Reshaping a nanobody against a Pyrobaculum DUF2203 protein

The target is a DUF2203 domain-containing protein from Pyrobaculum: MRLFTLKEANEIIKELRPLLLPVVQTARRWDSLTPQEMEEMERQAEWLLKAAAEMGFIIRDFVNGIVDFPAVTKNGEFVYLCWKVDEPEVMFYHGPEGFRGRRRINPELFQ

The starting binder is a 118-residue nanobody: QVQLVESGGGLVRPGGSLRLSCAASGSISRLGNAGWYRQAPGKQRELVARILSIGMRLYADSVKGRFTISRDNAKNAVYLQMNSLKPEDTAVYYCNANFEDDVSVEYWGQGTQVTVSS

Backbone model:
Amino acid sequence: MRLFTLKEANEIIKELRPLLLPVVQTARRWDSLTPQEMEEMERQAEWLLKAAAEMGFIIRDFVNGIVDFPAVTKNGEFVYLCWKVDEPEVMFYHGPEGFRGRRRINPELFQ
Amino acid sequence: QVQLVESGGGLVRPGGSLRLSCAASGSISRLGNAGWYRQAPGKQRELVARILSIGMRLYADSVKGRFTISRDNAKNAVYLQMNSLKPEDTAVYYCNANFEDDVSVEYWGQGTQVTVSS
């Protein structure tokens, strides 16, 4: 499993945001999509899921646009750097408690 | 608390069919994304099929046209219809899912054995 630094995660989201945000916006109106819109969104989502898997980060869903990057703190604790597509940068992390329990990144914990 | 329980595995001859079921218990939330993975002896676990909360379905190339994934949101259940089974489909099949209340929390079932043999 690949581990990400905060710098790497923030570089990735610069490229990811313009690709992911349109898919999230479309997915939020799923019930009203034409067949053509649905097919295009599915193609884009499939590509994003494959790219994420190859690079080693996780797109948790397309409705909320939550993305997790496996990481380790300076103290050796395994966590996820966590980004929601509407957020300007990676500002939070969480452990097994999930997104609802995410905490703001302390610069002292990550390099 | 939350458990994913697979059922429907077994022994079947080549060309036969099986239907796997995965039911969530202990969850107060609706299923998010869910899917099936499989692991054969000596091999890495691989994706078989996924169904997203938005209804999108994904299949491994090796099962396209033979397997169909579906979900029942009222029962918090996911199903895998496996037709035209081949010996290479022999594996332990695992259910995997998250839930809408926190999509970053991932759950796995204990697995169900599928054996396709003459």

The site spans a helical face (target M41, E42, A45, E46, L49), a stretch of strands and loop from target I58 to D68, and a loop carrying target G98, F99 and R100. Numbering runs sequentially along each chain, not by an antibody scheme.

Nothing here is measured: every structure and outcome is a prediction. Each round applies changes to the baseline, meaning the best design so far.

Round 1. Binder N33 hydrogen-bonds to the backbone of target R60, S53 grazes target V63, and L58 rests against target E46. Would you expect N33K+S53N+L58F to loosen the binder's hold? Prediction: yes, it loosens greatly. No reliable bound structure emerges, so contacts cannot tell us which change is responsible. The starting design remains the baseline.

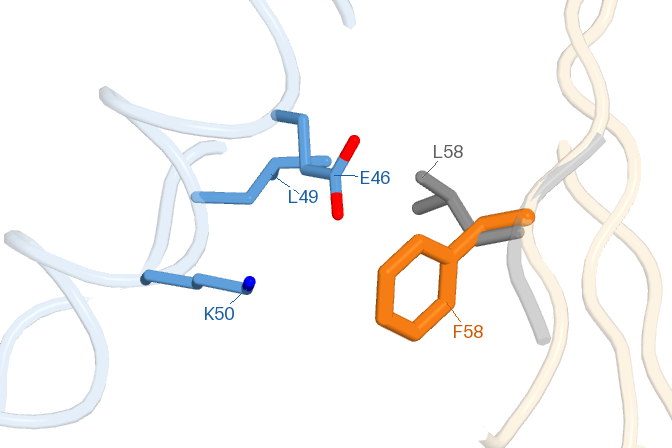
L58F beside target E46, L49 and K50, with the old side chain in gray, the new one in orange and target residues in blue. Dashes in these pictures mark polar contacts in a single prediction; only those that persist from model to model count as bonds in the text.

Round 2. Binder M56, in CDR2, lies along target E42, A45 and E46. Is M56F an improvement over the baseline? Prediction: no, it's a step backward, and it is dropped. The ring keeps target E42 and A45 but trades E46 for W30 and M41. Flexible methionine may follow this helical surface better than a rigid ring can.

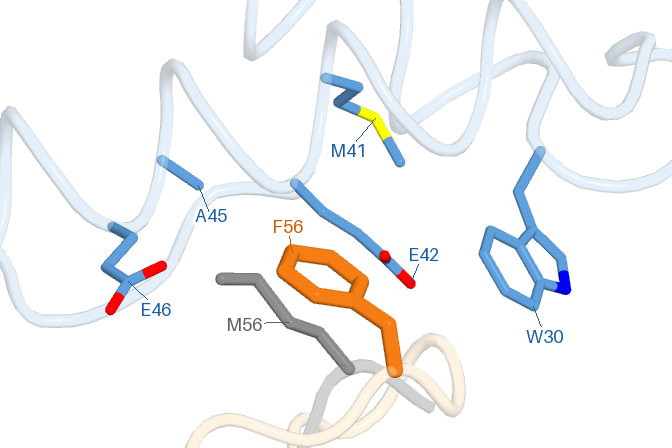
M56F with target W30, M41, E42, A45 and E46.

Round 3. In CDR3, binder D102 hydrogen-bonds to the backbone of target F99 and R100, V103 nestles against target R60, D61 and I66, and E106 forms a salt bridge with target R60. What does D102R+V103G+E106Q do to binding strength? Prediction: it decreases sharply. The variant has no dependable placement and is discarded. Losing two carboxylates and a hydrophobic side chain probably removes several anchors at once.

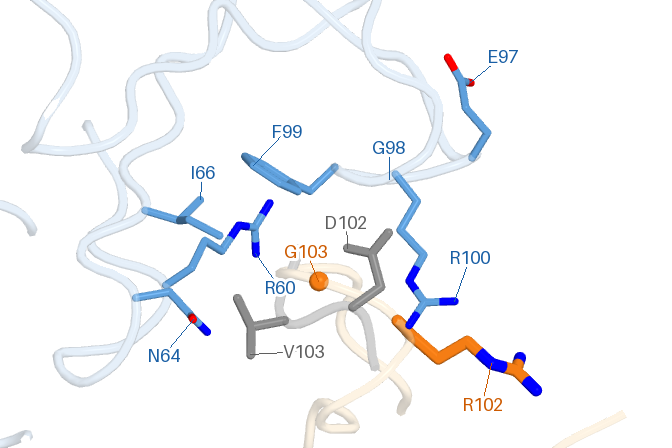
D102R and V103G overlaid on the baseline's pose, with target R60, N64, I66, E97, G98, F99 and R100.

Round 4. Binder S104, also in CDR3, hydrogen-bonds to target D68 and tucks against target G98 and F99. What is the expected affinity change for S104Q? Prediction: a large decrease, so serine stays. This change alone leaves the binding mode unresolved. Glutamine can form hydrogen bonds too, so the likely problem is size: serine seems to deliver its hydroxyl into a space too tight for a longer side chain.

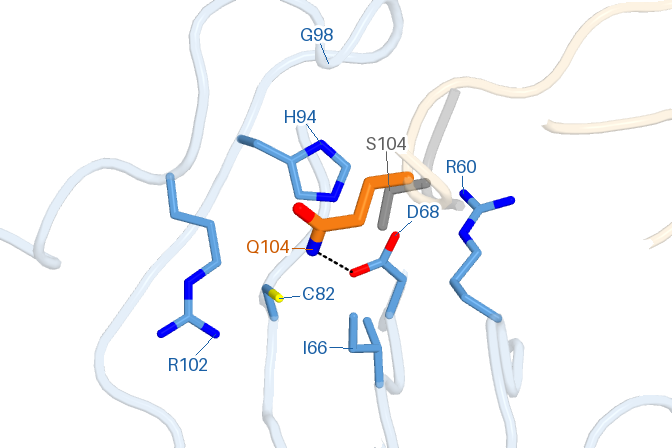
S104Q among target R60, I66, D68, C82, H94, G98 and R102.

Round 5. S53I+M56K+S104Y alters the binder's light touch on target V63, its packing along target E42, A45 and E46, and its hydrogen bond to target D68. True or false: this variant binds less tightly than the baseline? Prediction: true, far less tightly, and it is set aside. There is no trustworthy complex to inspect. A bulky tyrosine at binder position 104 fits the crowding suspected in round 4, though the other changes may contribute.

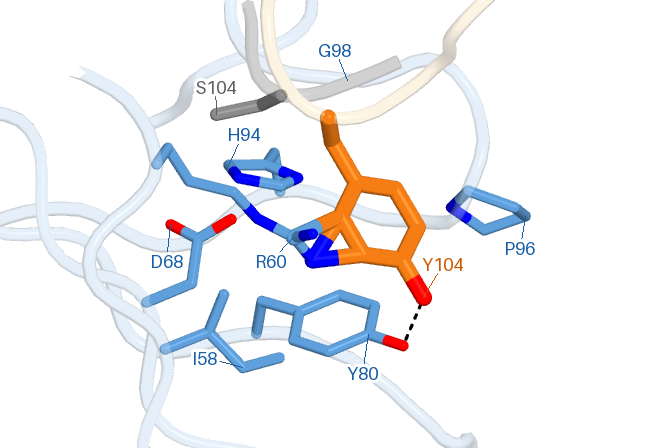
S104Y with target I58, R60, D68, Y80, H94, P96 and G98.

Round 6. In CDR2, binder L52 leans on target F62, I54 on target A27, W30 and M41, and M56 on target E42, A45 and E46. Does L52F+I54V+M56R outperform the baseline at binding? Prediction: no, it underperforms badly and is not kept. Its position on the target is uncertain. Enlarging one hydrophobic residue, shrinking another and charging a third plausibly spoils the fit of the whole patch.

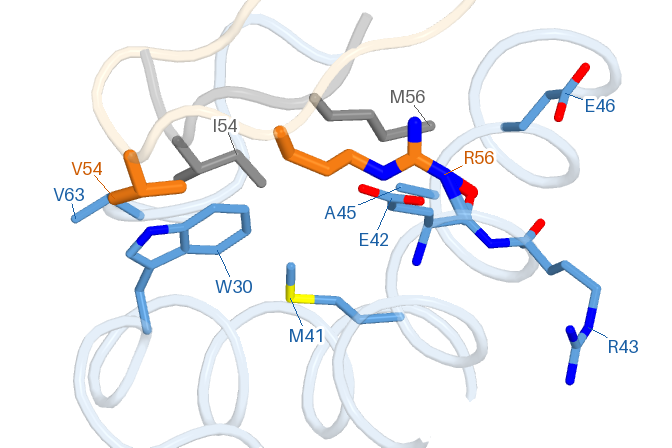
M56R and I54V near target W30, M41, E42, R43, A45, E46 and V63.

Round 7. Binder D101, in CDR3, makes a backbone hydrogen bond to target R100. Would you expect D101A to loosen the hold? Prediction: no, the hold is essentially unchanged, and the baseline stands. Alanine makes the same bond, which probably explains the tolerance: a contact made through the main chain can survive the loss of the carboxylate.

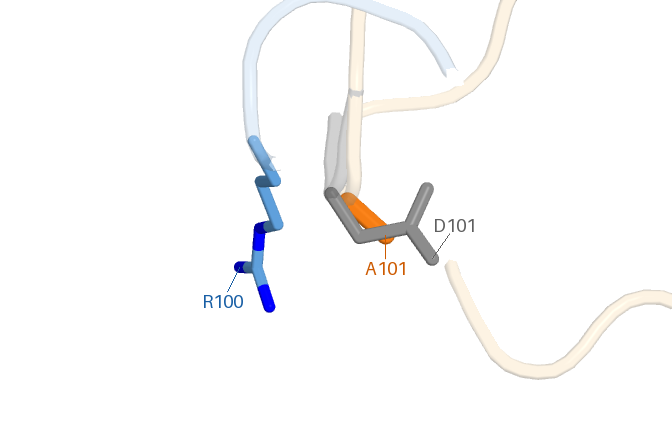
D101A next to target R100.

Round 8. Binder S53, in CDR2, only brushes target V63. Is S53N an improvement over the baseline? Prediction: no, it's on par, so serine remains. Asparagine skims target D61 and V63, apparently too lightly to matter. This suggests that the loss in round 1 owes more to N33K, L58F or the combination than to S53N itself.

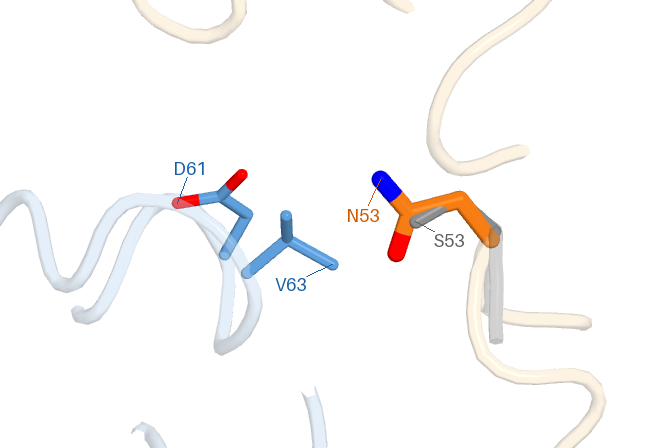
S53N beside target D61 and V63.

Round 9. Binder I54 sits against target A27, W30 and M41, N98 just reaches target R60, and D102 grips the backbone of target F99 and R100. How does I54F+N98V+D102V affect binding strength? Prediction: it falls steeply, and the changes are dropped. No convincing complex is found. Valine cannot replace aspartate's side-chain hydrogen bonds, and phenylalanine may crowd its neighbours, but neither effect is isolated here.

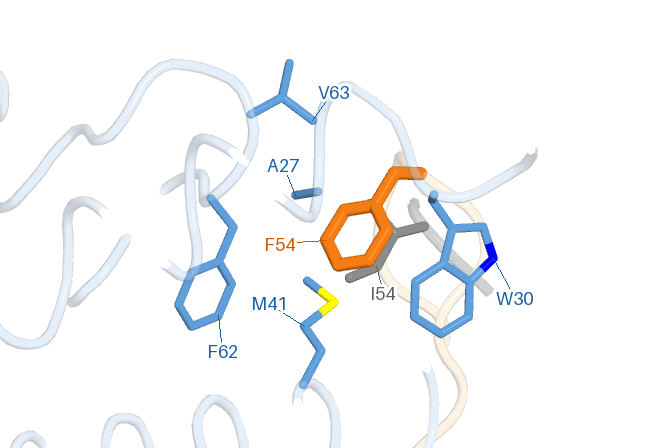
I54F with target A27, W30, M41, F62 and V63.

Round 10. I54T+D102E+S104R replaces the binder residues that meet, respectively, the patch around target M41, the backbone of target F99 and R100, and target D68. What affinity change should we expect? Prediction: a large decrease, leaving the baseline as it is. The bound arrangement cannot be assigned with confidence. Arginine is another big substitute for binder S104, and glutamate, despite keeping the charge of D102, may overshoot the target loop.

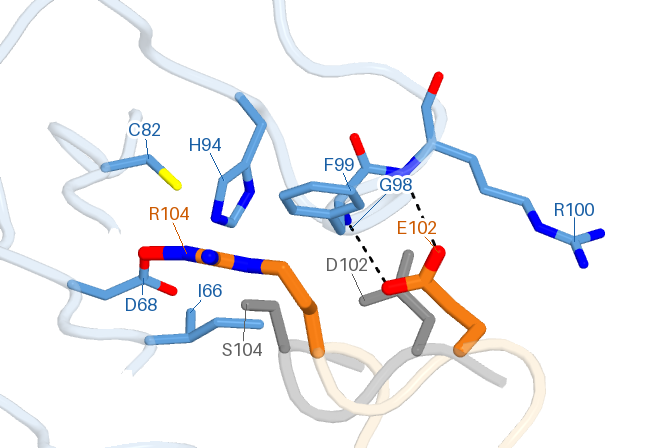
S104R and D102E among target I66, D68, C82, H94, G98, F99 and R100.

Round 11. Binder S53 has only its glancing contact with target V63. True or false: S53E binds less tightly than the baseline? Prediction: false; it binds more tightly and becomes the baseline. Glutamate now packs against target V63, although it also brings its negative charge near target D61. Its reach, longer than that of serine or asparagine, may buy enough contact to outweigh the repulsion.

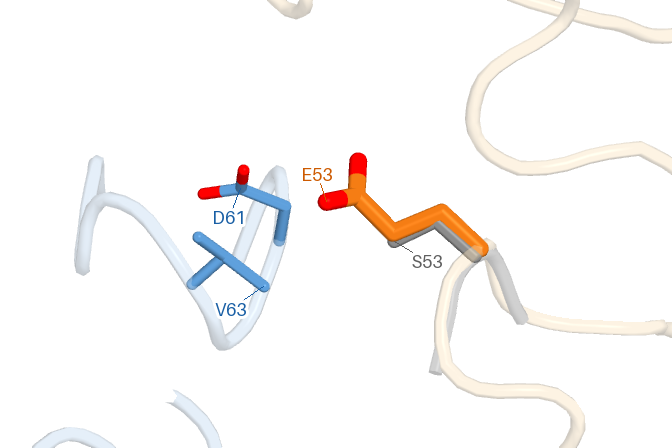
S53E beside target D61 and V63.

Round 12. Binder I28 and G32, in CDR1, have no lasting contact with the target, while L52 rests on target F62. Does I28T+G32N+L52T outperform the baseline? Prediction: yes, it outperforms, and all three changes carry forward. Binder N32 gains a hydrogen bond to target D61, T52 lightly meets target L49, and T28 stays out of contact. Binder N33 loses its bond to the backbone of target R60. The new bond is a plausible source of the gain, but the credit belongs to the set.

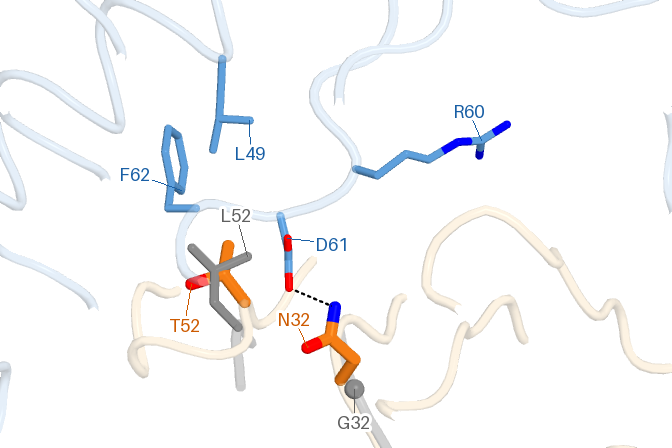
L52T and G32N with target L49, R60, D61 and F62.

Round 13. In this baseline, binder D101 makes only faint contact with target R100. Would you expect D101E to loosen the hold? Prediction: no, the hold is about the same, and the change is not adopted. Glutamate lies against target R100 and forms a salt bridge with it. Perhaps the cost of shedding water and ordering two flexible side chains cancels the attraction.

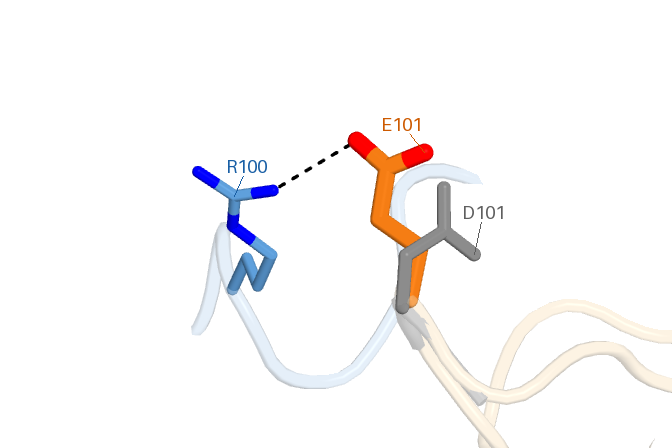
D101E next to target R100.

Round 14. Binder E53 now presses on target D61 and V63 and hydrogen-bonds to the backbone of target F62 and V63. Binder L58 contacts target E46, and E106 grazes target R60 and Y80. Is E53S+L58N+E106G an improvement? Prediction: no, it's a long step backward and is discarded. No credible docked structure results. Undoing S53E probably costs something, and the other changes may weaken support in both CDR2 and CDR3.

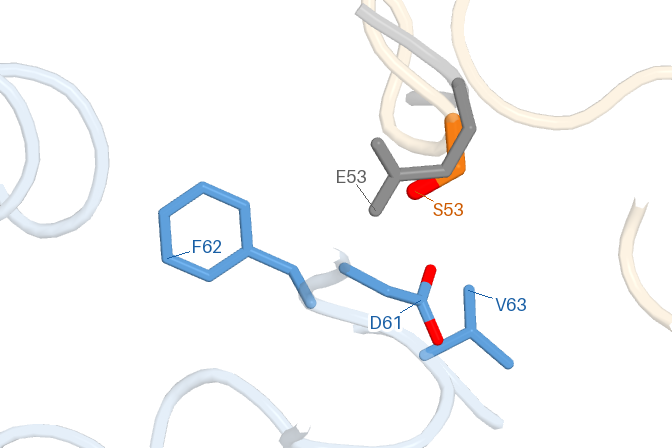
E53S with target D61, F62 and V63.

Round 15. Binder N32 hydrogen-bonds to target D61, E53 holds the backbone of target F62 and V63, and D101 brushes target R100. What is the impact of N32G+E53R+D101E on binding strength? Prediction: it decreases, so the baseline stands. Binder R53 still packs against target V63, and salt bridges appear from R53 to target D61 and from E101 to target R100. Binder N33 picks up hydrogen bonds to target R60 and D61, but those from positions 32 and 53 vanish, as does some packing on target M41, E46 and R60. Better charge pairing apparently fails to repay these losses.

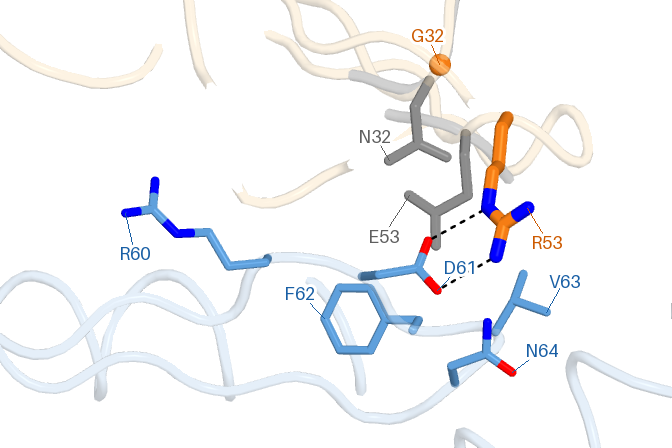
E53R and N32G near target R60, D61, F62, V63 and N64.

Round 16. Binder R50 skims target L49, I59 and R60, I54 rests on target M41, and L58 on target E46. What is the expected affinity change for R50F+I54V+L58F? Prediction: a decrease, and none of the changes is kept. Binder F50 meets target L49, V54 shifts to target W30 with a backbone hydrogen bond, and F58 spreads over target E42, A45, E46 and L49. These added contacts do not explain the decline. One possible clue is that binder position 56 loses target E46, as in rounds 2 and 15.

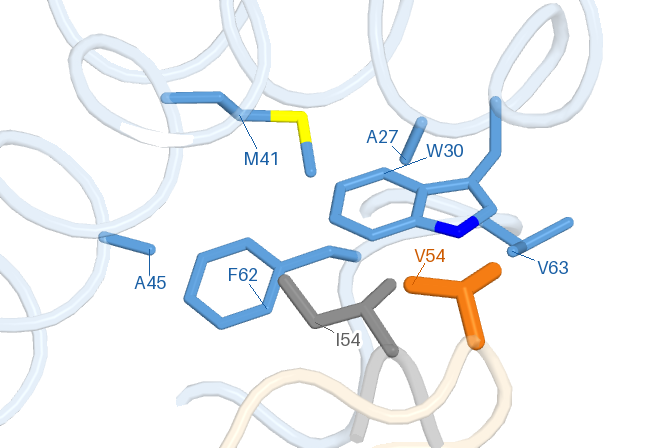
I54V with target A27, W30, M41, A45, F62 and V63.

Round 17. Binder L31 in CDR1 and E100 in CDR3 make no persistent target contact, and D101 just reaches target R100. True or false: L31I+E100P+D101E binds less tightly than the baseline? Prediction: false; it binds more tightly and becomes the baseline. The new residues touch the target no more than the old ones. Elsewhere, binder R50 gains a hydrogen bond to the backbone of target I59, T52 settles on target L49 and E53 on target F62, while L58 leaves target E46. The benefit seems indirect, perhaps from proline stiffening CDR3, though that change is never tested alone.

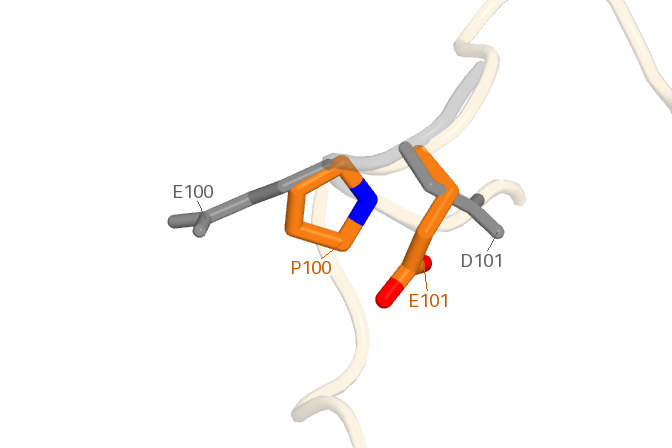
D101E and E100P, with no target residue near enough to draw.

The best design overall carries I28T+L31I+G32N+L52T+S53E+E100P+D101E. Its interface is modelled with confidence, and it is predicted to bind far better than the start.

Final sequence: QVQLVESGGGLVRPGGSLRLSCAASGSTSRINNAGWYRQAPGKQRELVARITEIGMRLYADSVKGRFTISRDNAKNAVYLQMNSLKPEDTAVYYCNANFPEDVSVEYWGQGTQVTVSS

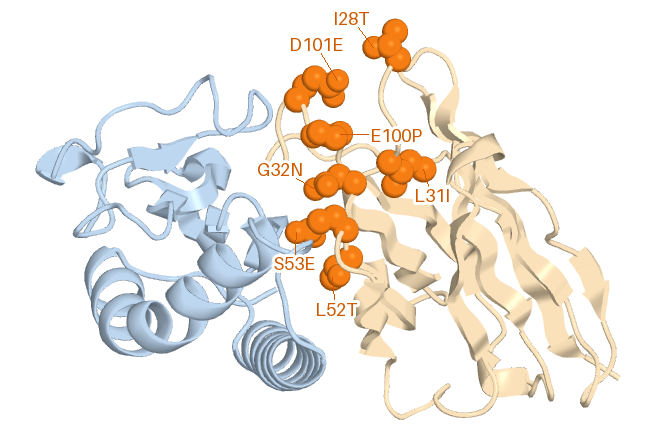
The whole final complex, with the target in pale blue, the binder in pale orange and side chains that differ from the start as orange spheres.

What does this target want from a binder? In CDR3, the predictions favor a small hydroxyl at S104 for target D68, the clearest preference there because a single change tests it. They also favor keeping a short carboxylate at D102 for the backbone of target F99 and R100, a compact hydrophobe at V103 against target I66, and an acid at E106 for target R60, although these are only varied in groups. Binder position 101 accepts alanine, aspartate or glutamate about equally.

Around target I59 to V63, the predictions favor polar side chains that can form hydrogen bonds, often to backbone: binder E53 to target F62 and V63, R50 to target I59, N98 to target R60, and N32 to target D61. On the helical face, they favor non-aromatic packing from binder T52, I54, M56 and L58.

The predictions argue against enlarging binder S104, putting phenylalanine at position 56, or replacing several anchors together. They also warn against choosing by charge alone, since an added salt bridge can bring no computed gain, while an acid placed beside target D61 can improve the modelled binding.